# Designing a minibinder against a cysteine-rich CPCC domain protein

The target was a cysteine-rich CPCC domain-containing protein from Gammaproteobacteria. Its binding site combined a glycine-rich loop with short strands, neighbouring loops and part of the C-terminal helix.

Target sequence: MNEFARKRSKFDAVSKNIRLGIRSLFKTINRVTCPCCGYPTLAERGQYDICELCNWEDDGQDDEDSHTVFGGPNGGYSLDMARTNFVKYGSMYSPENDTRITGDSVERAALKVQLVEIFDNLLSENDANLSSIWKAVLKLEKALDRELTRSIKEYEKSLK

Starting 90-residue binder: MEEELRKKLEEIIEEESDFKVIRDKAAEILDDYGWRIREDNPEDWEQDNKPGGPRVSFSSKRTLLEVFIFFPKEGKLVVLFSSRFFPPKQ

All structures and binding outcomes here were predicted by a model, not measured. Each variant added mutations to the incumbent, the best binder so far, and was compared with it.

## Polar contacts and the glycine-rich loop

The first variant combined E39K and K73A. Binder Glu39 had rested against target Gly75, while Lys73 had formed salt bridges with target Glu64 and Asp65, hydrogen-bonded to the Gly60 backbone and touched Phe70. Predicted affinity was far lower, and the model could not place the binder reliably. Losing a positive charge beside two carboxylates may have contributed, though neither mutation was tested alone.

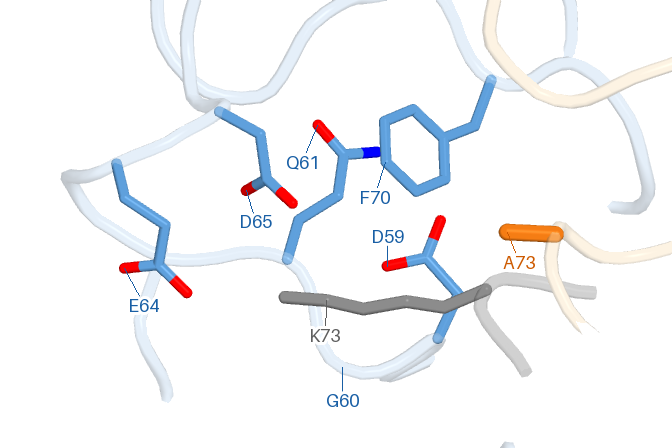
K73A laid onto the earlier pose near target Gly60, Glu64 and Asp65, with the old side chain gray, the new one orange and target residues blue. Each close-up shows one of several predicted models, with close polar atoms joined by dashes; the text goes by what most predictions agree on, which may be fewer bonds.

E66Q and L80H changed two strand residues: Glu66, salt-bridged to target Arg100, and Leu80, which lay against target Tyr48 and Pro73. The pair was predicted to be harmless, but was not kept. Gln66 only grazed target Arg100, while His80 hydrogen-bonded to target Glu57, so one polar contact may have offset another.

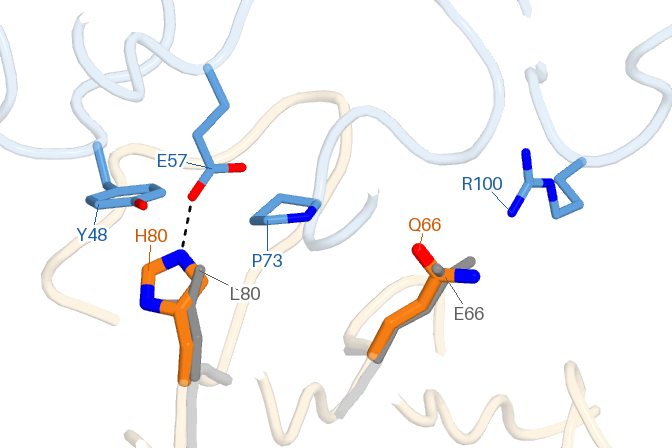
L80H and E66Q with target Tyr48, Glu57, Pro73 and Arg100.

Next came S83N and R84Y. Ser83 had brushed target Ile50; Arg84 had paired with target Glu57 and hydrogen-bonded to Tyr93 and the backbones of Asn55 and Pro73. Predicted affinity hardly moved, and the incumbent stayed. Tyr84 leaned on target Tyr93 and Arg100, suggesting that packing could substitute for the arginine's polar network.

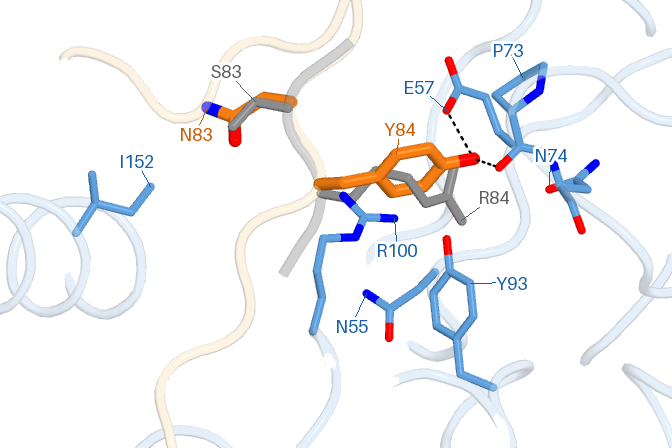
R84Y and S83N with target Asn55, Glu57, Tyr93 and Arg100.

G52L and K73Y replaced Gly52, whose backbone hydrogen-bonded to that of target Phe70, and the lysine beside target Glu64 and Asp65. This variant was much less likely to bind, by the model, and had no dependable placement. Leucine may have distorted a loop that needed glycine's flexibility, just as the salt bridges were removed.

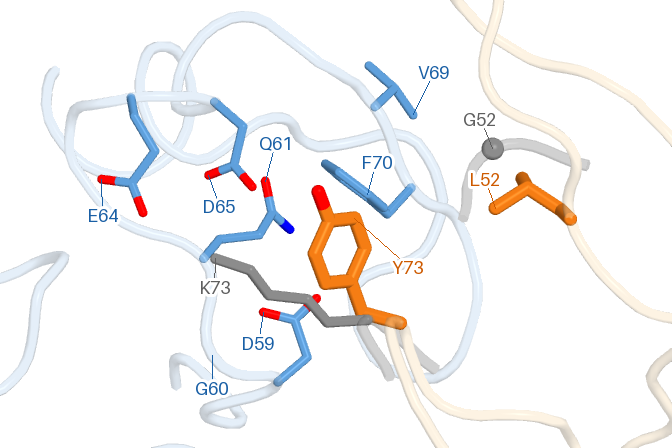
K73Y and G52L with target Glu64, Asp65, Val69 and Phe70.

F70Q and Q90R altered binder Phe70, which sat against target Tyr48, Gly72 and Pro73, and Gln90, which had no lasting contact. The result was a poorer predicted binder whose position was uncertain. Loss of the ring was the likelier cause, since glycine and proline offer good surfaces for aromatic packing.

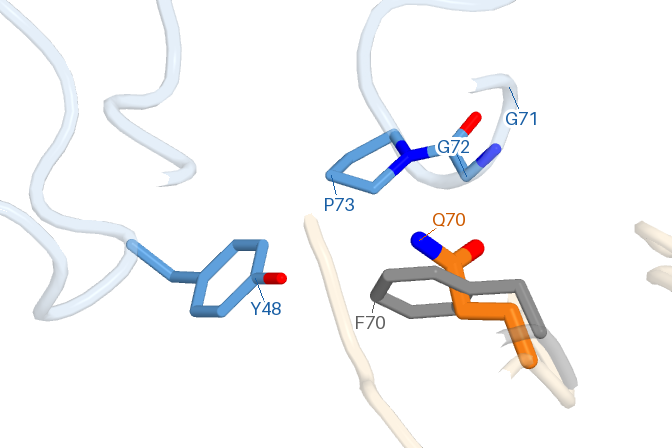
F70Q laid onto the earlier pose beside target Tyr48, Gly72 and Pro73.

## The target's helix, Arg100 and the surrounding loops

Another variant carried E66N, F85L, F86Y and Q90I. Glu66 had paired with target Arg100, and Gln90 had no steady partner. Phe85 had touched target Gly103, Leu148, Ser151 and Ile152, and Phe86 target Tyr93, Arg100 and Ile101. It was predicted to bind about as tightly, and was not adopted. Asn66 lost contact, Leu85 retained target Leu148 and Ile152, and Tyr86 retained target Arg100. Apparently neither the salt bridge nor those exact rings were essential.

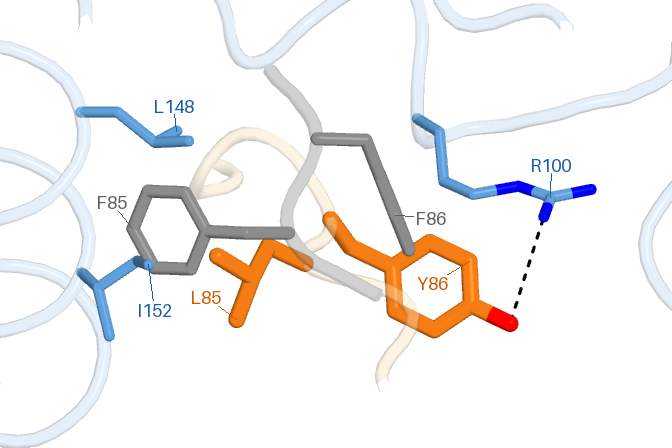
F86Y and F85L near target Arg100, Leu148 and Ile152, with the old binder laid onto the new pose.

R38P and R55K replaced two arginines. Arg38 had formed a salt bridge with target Asp98 and lain against the like-charged Arg100; Arg55 had touched target Gly71. Together they were predicted to be very harmful, and no reliable complex emerged. Proline lacks a backbone NH and may have disrupted the first strand, although its effect was not isolated.

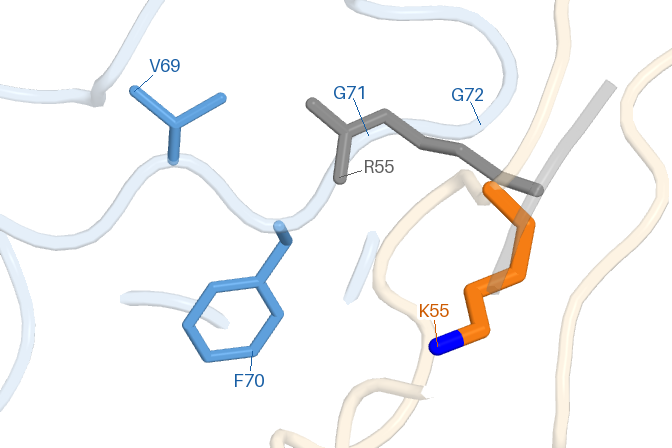
R55K laid onto the earlier pose beside target Val69, Phe70 and Gly71.

L64M and K73R changed the leucine on target Ile152 and Tyr155 and the lysine at target Glu64 and Asp65. Predicted affinity was similar, so the incumbent remained. Met64 kept target Tyr155 and made a backbone hydrogen bond with Glu156. Arg73 preserved both salt bridges, probably doing the same job as lysine.

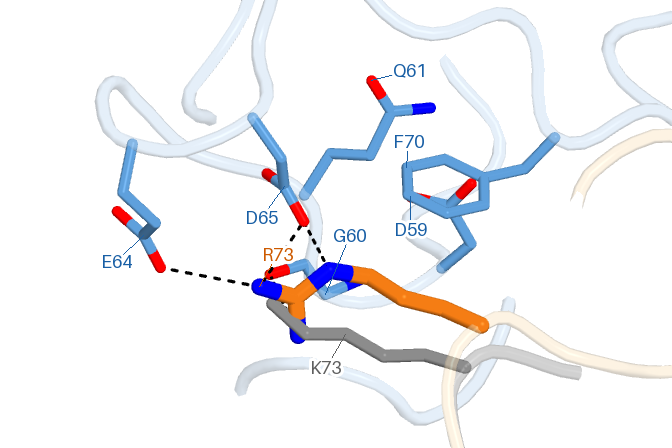
K73R with target Gly60, Gln61, Glu64 and Asp65.

F71W and F85P followed. Phe71 had no persistent contact, whereas Phe85 lay against target Gly103, Leu148, Ser151 and Ile152. This variant was predicted to bind far more tightly and became the incumbent. Trp71 only skimmed target Phe70, and Pro85 met target Asn55 and Leu148. These contacts did not explain so large a gain; proline may have stiffened the loop, but either mutation could have been responsible.

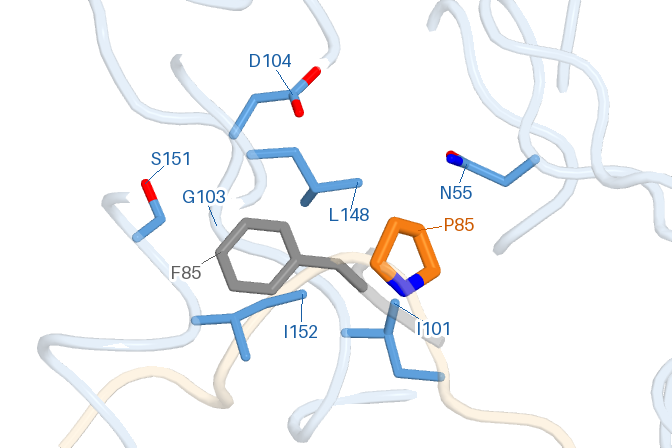
F85P with target Asn55, Gly103, Leu148 and Ile152.

G52L, L64M, K73L and F86I were then tried together. Gly52 now only brushed target Thr68 to Phe70, and Phe86 target Arg100, Ile101 and Leu148. Leu64 still touched the target helix, and Lys73 held its salt bridges. Predicted affinity fell sharply, leaving no trustworthy structure. The changes at 52 and 73 were plausible causes, echoing the earlier G52L and K73Y pair.

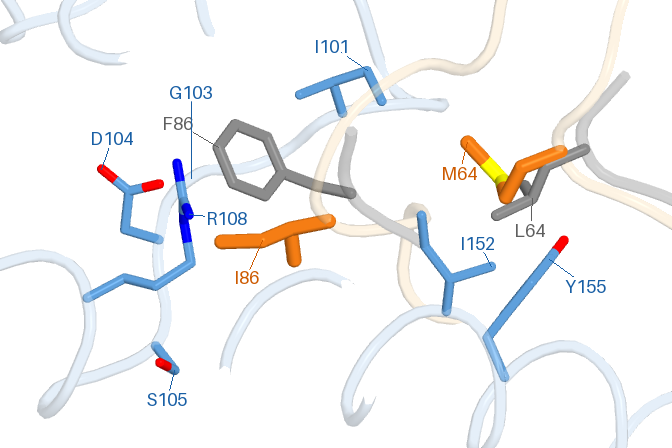
F86I and L64M with target Ile101, Gly103, Ile152 and Tyr155.

R55W and P87L replaced Arg55, on target Gly71, and Pro87, on target Tyr155. By the model, binding was about equally likely, and the pair was set aside. Trp55 spread over target Val69, Phe70, Gly71, Gly75 and Gly76, while Leu87 touched target Ile101 and made a backbone hydrogen bond with Thr102. Losing the proline's helix contact may have cancelled those gains.

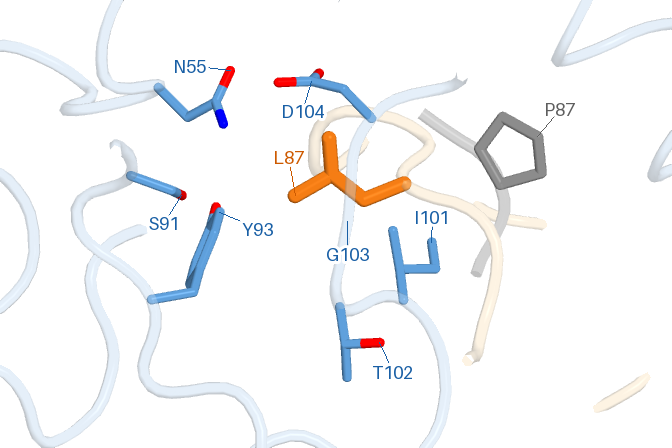
P87L near target Ile101 and Thr102, with the old binder laid onto the new pose.

The next variant combined F68G, K73G, P85K and P87L. Phe68 had covered target Gly72 and Pro73, and Lys73 had paired with target Glu64 and Asp65. Pro85 had touched target Asn55 and Leu148, and Pro87 target Tyr155. It was a far poorer predicted binder that the model could not position. Removing a ring, the salt bridges and two prolines probably cost both contact and rigidity.

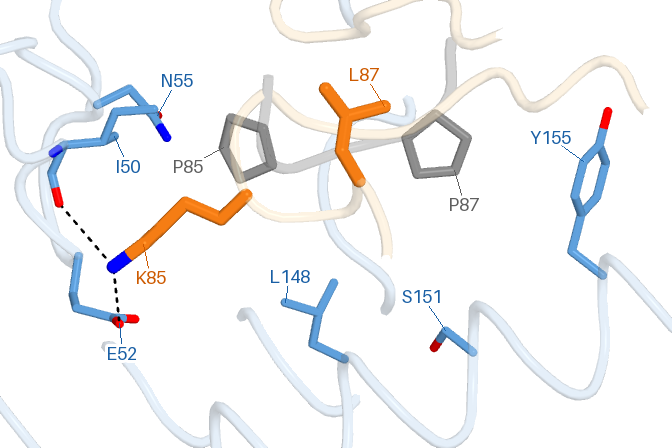
P85K and P87L with target Asn55, Leu148 and Tyr155.

## The surface around target Tyr48, Gly71 and Pro73

R55W and L80H changed Arg55, on target Gly71, and Leu80, on target Tyr48 and Pro73. Predicted affinity was higher, and both joined the incumbent. Trp55 covered target Val69, Gly71, Gly75 and Gly76; His80 kept the leucine's partners and hydrogen-bonded to target Glu57. A flat indole plausibly suited the exposed glycine backbone. Each mutation had appeared in a neutral variant, so the benefit seemed to depend on context.

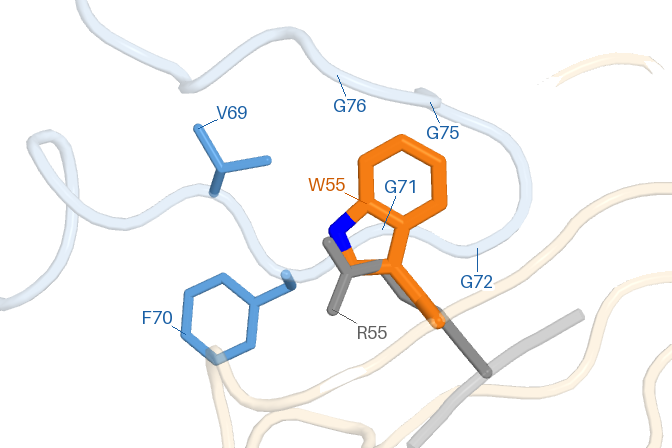
R55W with target Val69, Gly71, Gly75 and Gly76.

W55T and H80F exchanged that tryptophan on the glycine-rich loop and the histidine bonded to target Glu57. The variant was predicted to bind much more weakly. Thr55 reached only target Gly71, and Phe80 touched target Tyr48 and Pro73 without the hydrogen bond. Less coverage and a carboxylate deprived of a partner could both have mattered.

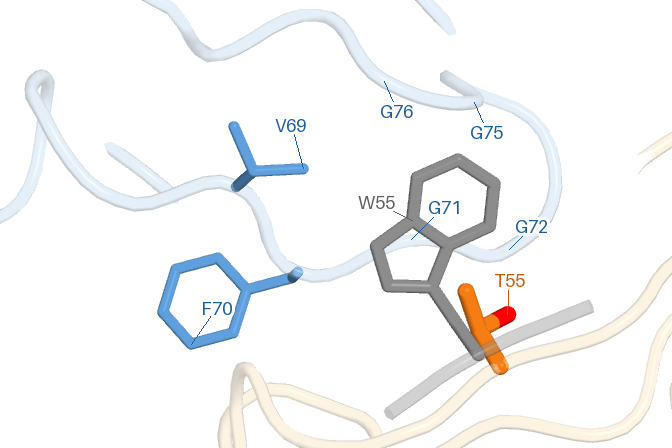
W55T with target Val69, Gly71, Gly75 and Gly76.

I29L, F70Y, K73Y and R84K came together. Ile29 had no steady contact, and binder Phe70 lay on target Tyr48 and Gly71 to Pro73. Lys73 paired with target Glu64 and Asp65, and Arg84 with target Glu57. The set was predicted to be helpful and was carried forward. Tyr70 kept the ring's packing and added hydrogen bonds to target Tyr48 and Asp59. Leu29 stayed off the interface, Tyr73 scarcely reached target Asp59, and Lys84 retained hydrogen bonds only to target Pro73 and Tyr93. The Tyr70 hydroxyl may have compensated for the lost salt bridges, though no variant isolated it.

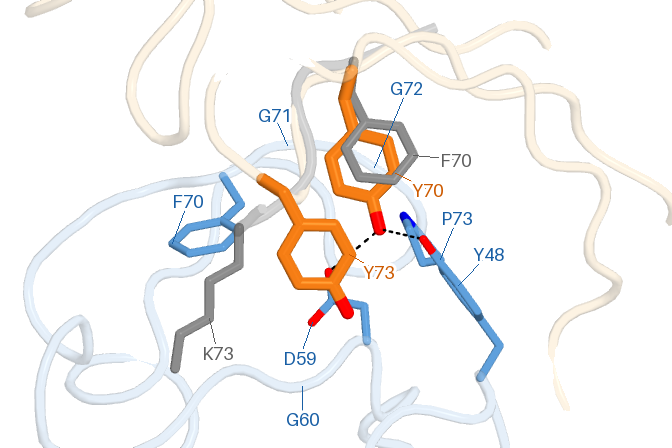
F70Y and K73Y with target Tyr48, Asp59, Gly60 and Pro73.

Y70R and P87L replaced the tyrosine bonded to target Tyr48 and Asp59 and the proline on target Tyr155. Binding became far less likely, by the model, with no reliable arrangement. Because P87L had been tolerated alongside R55W, the missing ring at 70 was the stronger suspect.

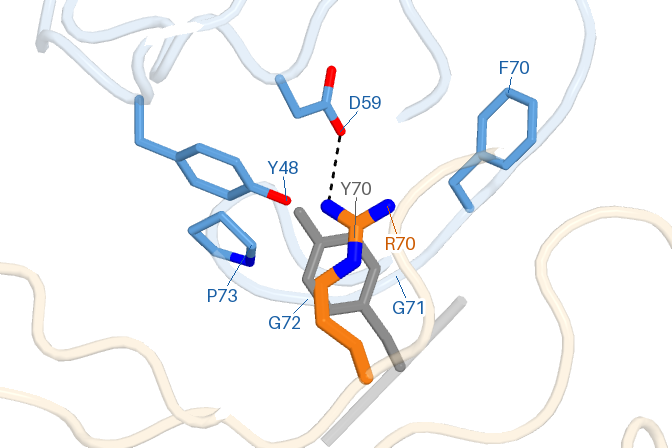
Y70R with target Tyr48, Asp59, Gly72 and Pro73.

## The whole interface

The best design carried I29L, R55W, F70Y, F71W, K73Y, L80H, R84K and F85P, and was predicted to bind far more tightly than the starting binder.

Final sequence: MEEELRKKLEEIIEEESDFKVIRDKAAELLDDYGWRIREDNPEDWEQDNKPGGPWVSFSSKRTLLEVFIYWPYEGKLVVHFSSKPFPPKQ

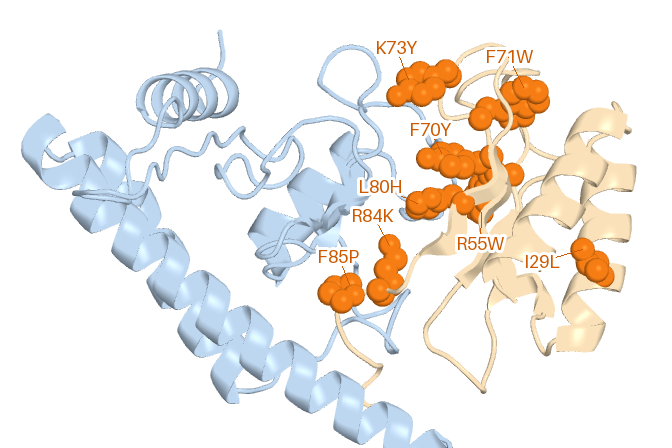
The final complex, with the target pale blue, the binder pale orange and side chains that differ from the start as orange spheres.

The predictions favored aromatic rings over the target's glycine-rich loop: binder Trp55, Phe68 and Tyr70, the last also hydrogen-bonding to target Tyr48 and Asp59. Beside these, they favored polar partners, with His80 and Ser82 serving target Glu57. Toward the target helix, nonpolar Leu64, Pro85, Phe86 and Pro87 supplied the packing, and Pro85 with Trp71 gave the largest predicted gain. Binder positions 64, 66 and 84 tolerated some substitution.

The predictions disfavored variants that lost the ring at binder position 68 or 70, put leucine at 52 or proline at 38, or paired Thr55 with Phe80. They also favored keeping a positive charge at 73, which proved dispensable only in the variant that gained Tyr70. Since mutations always came in groups, these preferences were best supported as combinations.